The target is a META domain-containing protein from Rhodanobacteraceae.

Target sequence: MTETWQRVDGEWRLRLVHTDRIRRNPPAIALNPQDIDPWVGTYGNGDATYRIERHGLKISGQRSGKQPEILEAEARDVLFQPDNLYVRKVLQRDAGGKVTGFMDRDENSDRLWTRVDR

Starting nanobody (VHH) binder, numbered sequentially along the chain: QLQLVESGGGLVQAGGSLRLSCTASGSPKTMGWFRQGPGKEREFVAYILIDWGTPYYADSVKGRFTISRDNAKNTLYLQMNSLKSEDTAVYYCAAKESLYSGNKVWGKGTRVTVSS

All structures, and all verdicts on whether a substitution strengthens, weakens or maintains binding, are computed rather than measured.

## Design 1: L49->V

The binder's L49 lies at the edge of contact with target H55, S60, P68 and I70, and L49->V shortens it by a carbon. The result is a poorer predicted binder, so the starting sequence remains the working design. No reliable bound structure emerges for the variant. A side chain that only just reaches the target probably has no length to spare.

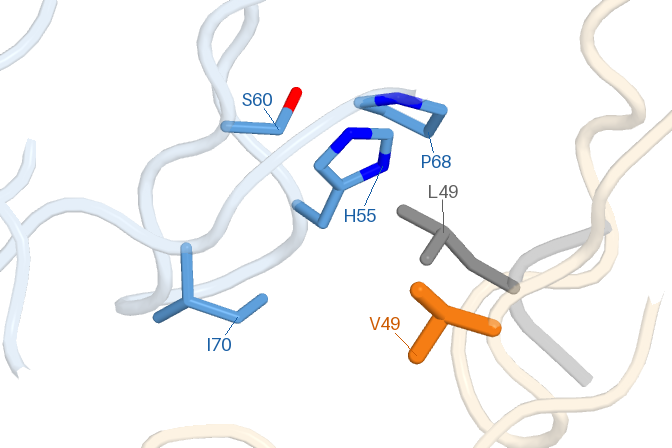
L49->V beside target H55, S60, P68 and I70, with the old side chain in gray, the new one in orange and target residues in blue. Each close-up shows one of several predicted models, with close polar atoms joined by dashes; the text follows the consensus of the predictions, so the two can differ.

## Design 2: Y47->R

Y47->R puts a flexible cation in place of a binder ring that rests on target Q67 and P68. Predicted affinity is much lower, and the tyrosine stays. The variant cannot be placed on the target with confidence. Aromatic faces pair well with proline rings and glutamine amides, and arginine may be unable to reproduce that fit.

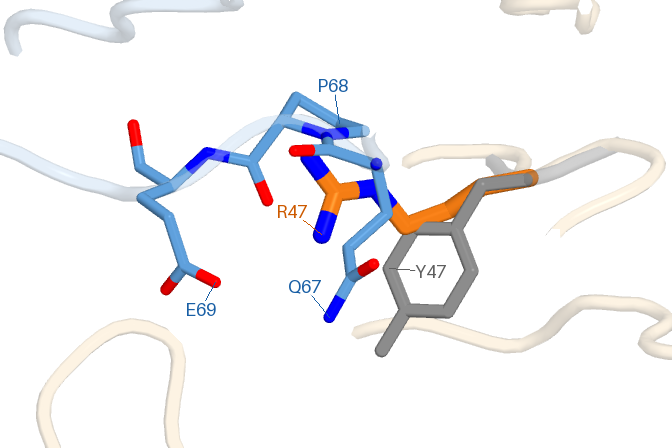
Y47->R, with the variant laid onto the earlier design's pose near target Q67, P68 and E69.

## Design 3: Y56->V

The binder's Y56 hydrogen-bonds to target E53 and S60 while lying against Q62 and P68. Y56->V is expected to reduce affinity sharply and is not kept. Its binding mode is uncertain, but valine has neither a hydroxyl nor a broad ring, so it presumably gives up both the polar bonds and much of the packing.

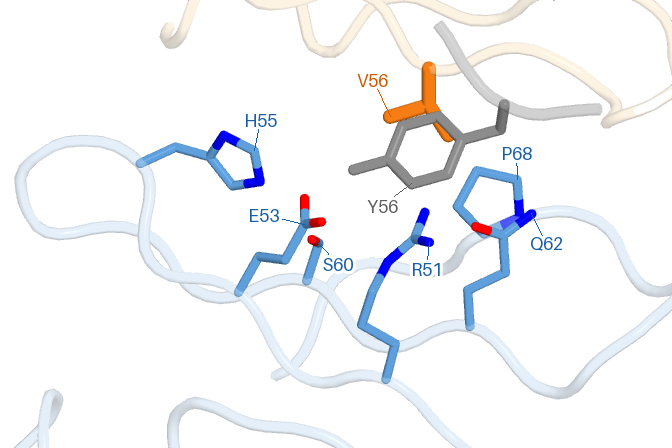
Y56->V among target R51, E53, H55, S60, Q62 and P68.

## Design 4: L49->Y and T54->L

L49->Y enlarges the binder residue that grazes target H55, S60, P68 and I70, while T54->L replaces a threonine resting on target H55. Together they are predicted to be deleterious, and neither is carried forward. There is no dependable model of this complex. The cost could come from the tyrosine, the leucine or their combination.

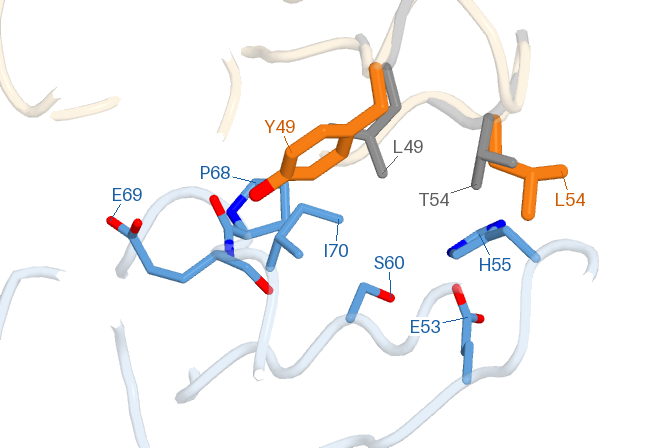
L49->Y and T54->L, superimposed on the earlier design's pose with target E53, H55, S60, P68, E69 and I70.

## Design 5: S101->D

S101, in the binder's third hypervariable loop, makes only glancing contact with target D83. S101->D introduces a negative charge there. Predicted affinity is higher, and this becomes the working design.

The aspartate still only skims target D83, and the nearness of two acids does not explain a gain. Elsewhere, however, binder W52 acquires packing against target I59, S60 and I70. The benefit may therefore be indirect, arising from a shift that seats the tryptophan more fully on the target's strands.

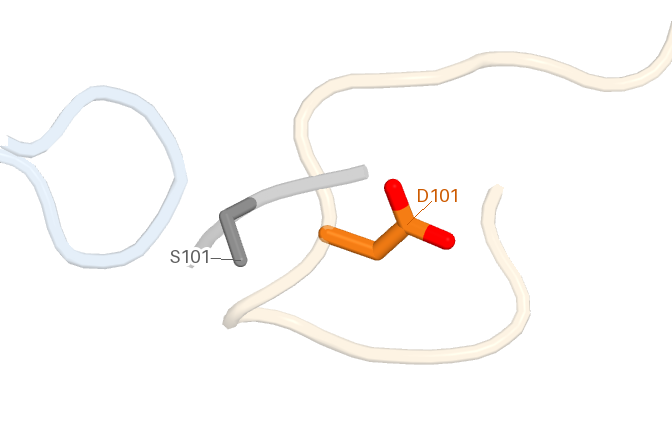
S101->D, with the old binder laid onto the new pose and no target residue near enough to be drawn.

## Design 6: T54->H

T54->H places an imidazole where the binder's threonine meets target H55. The substitution is predicted to be neutral, and the working design keeps T54. The new histidine lies against the same target residue, which suggests that the larger side chain merely exchanges one modest contact for another.

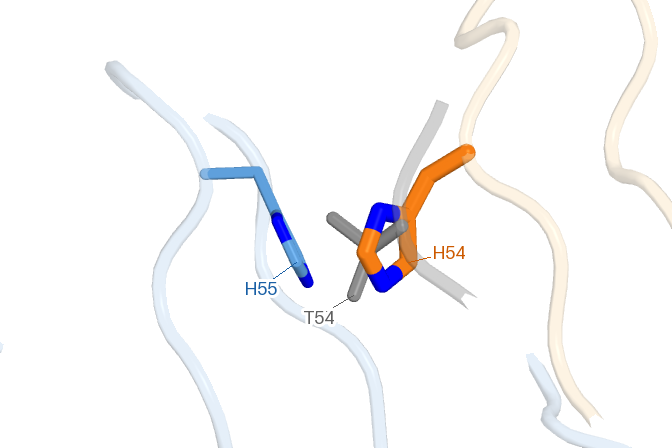
T54->H next to target H55.

## Design 7: Y47->L and L99->V

Y47->L removes the binder's ring from target Q67 and P68, and L99->V shortens a leucine that leans on target I70. This design is a far poorer predicted binder and is set aside. It yields no trustworthy bound arrangement. Loss of the ring is a plausible cause in light of Y47->R, although the effect of the valine cannot be separated from it.

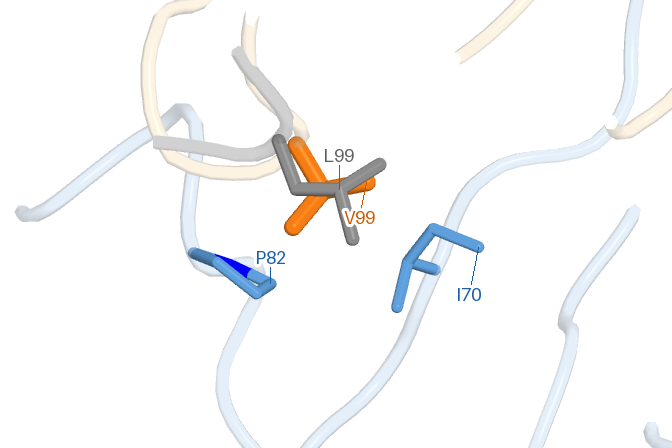
L99->V, with the variant overlaid on the earlier design's pose beside target I70 and P82.

## Design 8: L99->N

L99->N exchanges the binder leucine on target I70 for a polar residue of similar size. It is expected to enhance affinity and joins D101 in the working design. The asparagine retains the contact with target I70, so the contacts alone do not account for the improvement. If the position is partly exposed, an amide might supply enough packing while being better suited to the surrounding water.

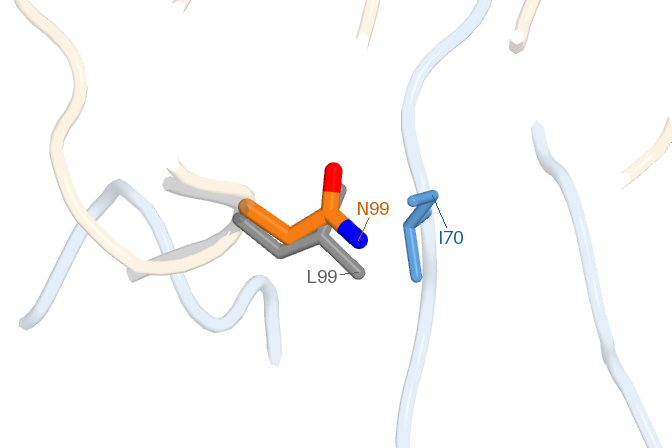
L99->N beside target I70.

## Design 9: K104->N

The binder's K104 brushes target Q67, and K104->N replaces its long, charged side chain with a short amide. Predicted affinity falls, so the lysine is retained. Yet both N104 and Y47 of the binder now form hydrogen bonds to target Q67, and nothing in these contacts explains the decline. A new hydrogen bond need not be a net gain, since its partners must first give up bonds to water.

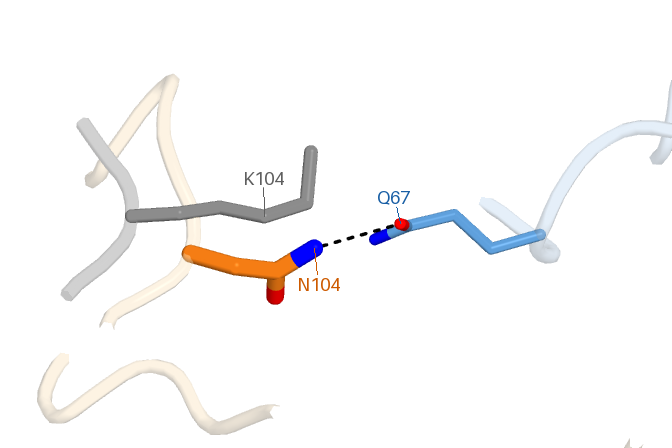
K104->N beside target Q67.

## Design 10: Y47->L and D101->H

Y47->L again replaces the binder tyrosine on target Q67 and P68, this time with D101->H, which alters the aspartate at the fringe of target D83. The pair is predicted to be strongly deleterious, and the working design is unchanged. The modelled complex is too uncertain to supply contacts. Either substitution could be responsible, because one removes aromatic packing and the other removes a previously favorable acid.

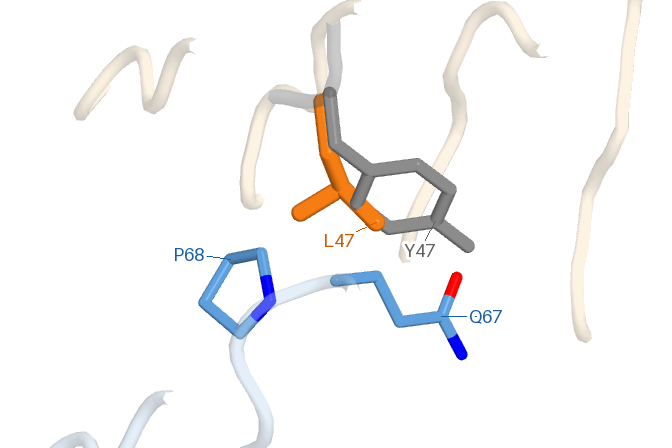
Y47->L with target Q67 and P68.

## Design 11: Y47->D

With Y47->D alone, a small carboxylate takes the place of the binder ring covering target Q67 and P68. Predicted affinity drops steeply, and the substitution is discarded. No convincing docked structure is found. Since acidic and basic replacements both fare badly, as do both designs containing leucine here, the likely requirement is the tyrosine's broad, flat surface.

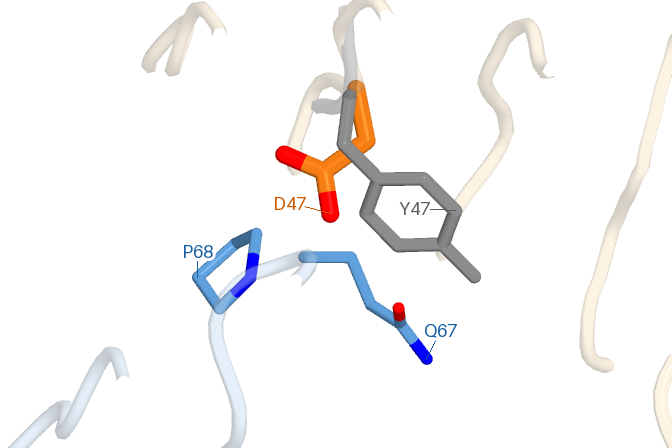
Y47->D, placed on the earlier design's pose with target Q67 and P68.

## Design 12: D101->A

D101->A strips the carboxylate from a binder residue that scarcely reaches target D83. A large reduction in affinity is expected, and D101 stays. Alanine makes the same marginal contact, leaving the size of the effect unexplained. The advantage of aspartate over both serine and alanine may reflect an influence on loop conformation or on longer-range electrostatics.

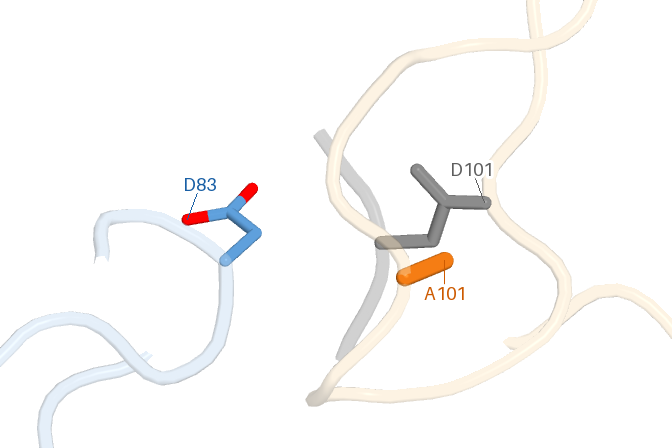
D101->A near target D83.

## Design 13: Y56->L

In the working design, binder Y56 hydrogen-bonds to target E53, H55 and S60 and sits against Q62 and P68. Y56->L gives a much poorer predicted binder and is not adopted. Where the variant would sit is unclear. Leucine offers more nonpolar bulk than valine, yet neither stands in for tyrosine, implying that the site favors the ring, the hydroxyl or both.

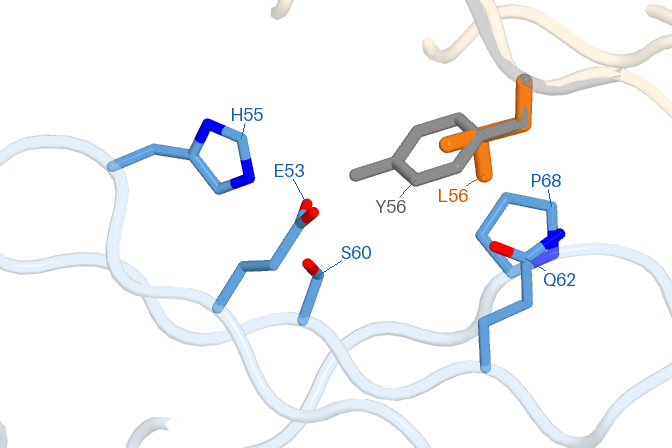
Y56->L, laid onto the earlier design's pose among target E53, H55, S60, Q62 and P68.

## Design 14: P55->T and G102->P

P55->T replaces a binder proline that has no persistent contact with the target. G102->P replaces a binder glycine whose backbone hydrogen-bonds to the backbone of target D83. The combination is predicted to be beneficial, and both substitutions enter the working design.

Binder T55 remains without a stable contact, while P102 lies against target W5 in place of the earlier backbone bond. Binder L49 also loses its packing against target P68. Proline may stiffen the loop and offer a good surface to a tryptophan ring, but freeing the backbone at position 55 could contribute too, so neither substitution can take sole credit.

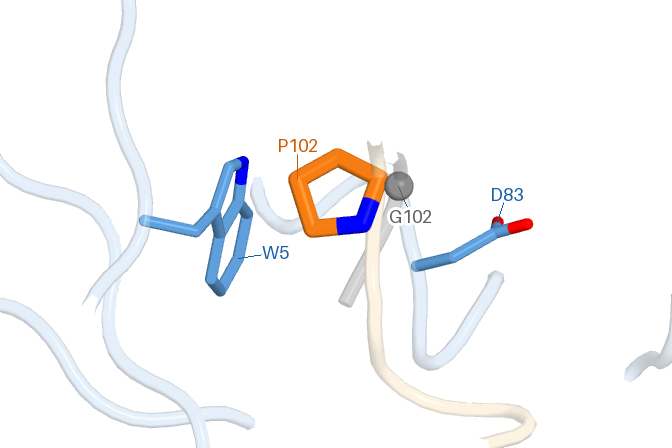
G102->P, with the old binder superimposed on the new pose near target W5 and D83.

## Design 15: T54->R

T54->R brings a long, basic side chain to the binder position abutting target H55. Predicted affinity is essentially unchanged, and threonine is kept. The arginine both contacts the target histidine and hydrogen-bonds to it. The cost of ordering and desolvating so flexible a side chain may cancel the value of that bond.

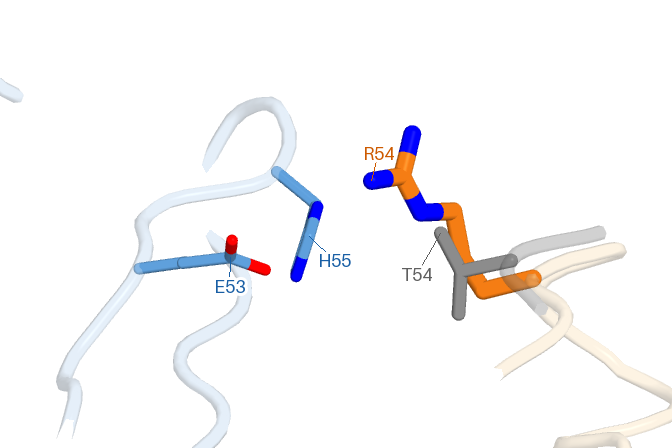
T54->R with target E53 and H55.

## Design 16: L49->F

At this stage binder L49 only lightly touches target P68 and I70. L49->F gives it an aromatic ring. The variant is a better predicted binder and becomes the working design.

The phenylalanine packs across target P68, E69 and I70, and binder K104 gains a hydrogen bond to target Q67. The ring appears to fill space that leucine and valine leave open. Tyrosine has similar reach, so the poorer result of design 4 may stem from its hydroxyl, from the accompanying T54->L or from the earlier sequence background.

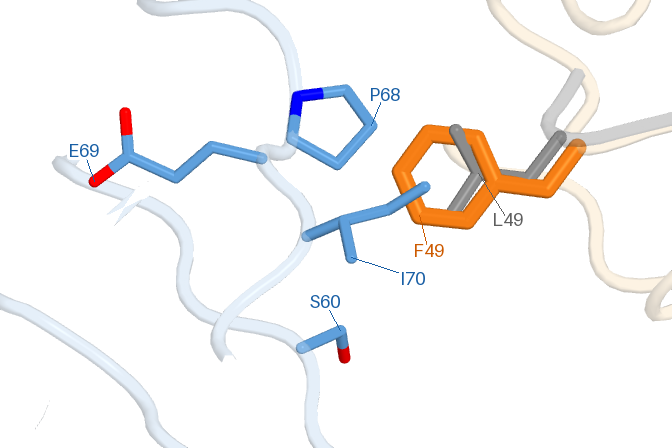
L49->F among target S60, P68, E69 and I70.

## Design 17: T54->A

T54->A trims the binder side chain on target H55 to a methyl group. No appreciable change in affinity is expected, and the working design stands. Alanine preserves only a trace of the contact. With histidine and arginine also neutral, this contact probably contributes little.

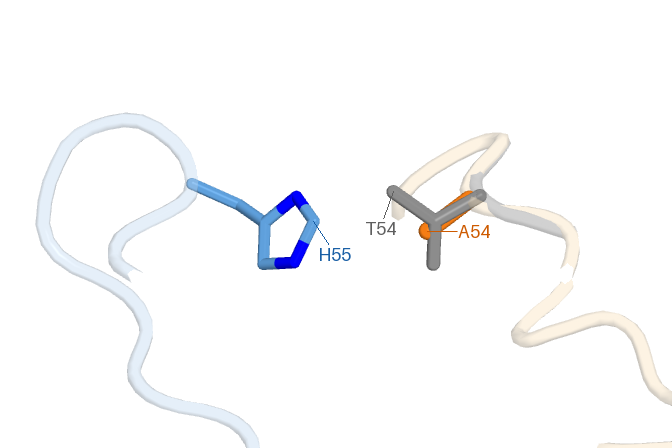
T54->A next to target H55.

## Design 18: N99->G and Y100->F

N99->G removes the binder side chain lying on target I70, and Y100->F takes the hydroxyl from a ring resting on target P82. Predicted affinity is far lower, and neither substitution is retained.

The glycine makes only faint contact with target P82 and D83, while the phenylalanine now meets target N25. Both positions have changed partners, which suggests a rearranged loop. Glycine's flexibility could cause this, but the missing hydroxyl may also matter.

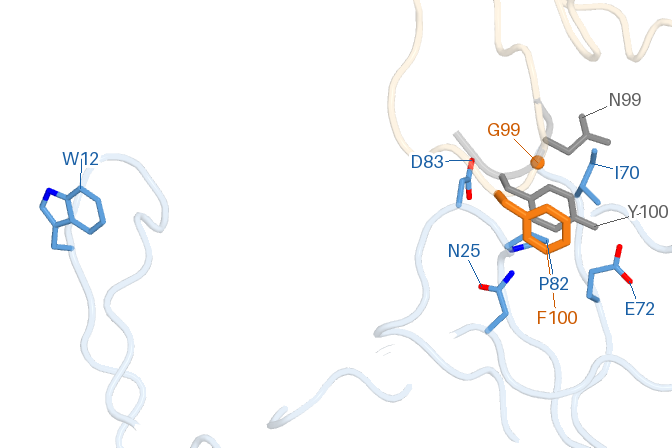
Y100->F and N99->G with target W12, N25, I70, E72, P82 and D83.

## The resulting binder

The best design overall is design 16, which carries L49->F, P55->T, L99->N, S101->D and G102->P. It is a far better predicted binder than the starting nanobody, and its interface is modelled with confidence.

Final sequence: QLQLVESGGGLVQAGGSLRLSCTASGSPKTMGWFRQGPGKEREFVAYIFIDWGTTYYADSVKGRFTISRDNAKNTLYLQMNSLKSEDTAVYYCAAKESNYDPNKVWGKGTRVTVSS

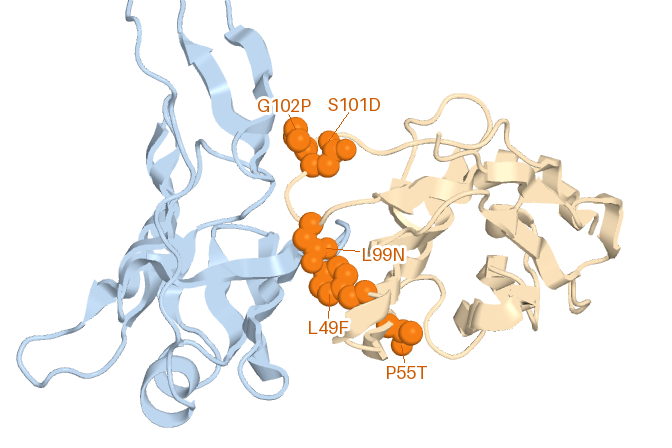
The whole final complex, with the target in pale blue, the binder in pale orange and side chains that differ from the start as orange spheres.

## What the target favors

The predictions favor aromatic coverage of the target's K66 to I70 segment and the neighboring strands. Binder Y47 rests on target P68, F49 spans target P68 to I70, and Y56 combines packing on target P68 with hydrogen bonds to H55 and S60. Binder F34 and F44 meet target Q67, and W52 lies across target H55, K58, I59, S60 and I70, although these three binder positions are untested by substitution.

In the binder's third hypervariable loop, the preferred residues are asparagine at 99, against target I70, and aspartate at 101. Proline at 102 is supported only in combination with threonine at 55. In the final model, binder D101 and P102 both lie against target W12, Y100 rests on target P82, and K96 forms a salt bridge with target D83. Lysine is preferred to asparagine at binder position 104, beside target Q67, whereas position 54 accepts threonine, histidine, arginine or alanine about equally.

The predictions argue against nonaromatic replacements for binder Y47 or Y56, a shorter side chain at 49, loss of the acid at 101, and glycine at 99 paired with phenylalanine at 100. They favor well-seated rings and a suitable loop sequence, while an added hydrogen bond does not by itself raise predicted affinity.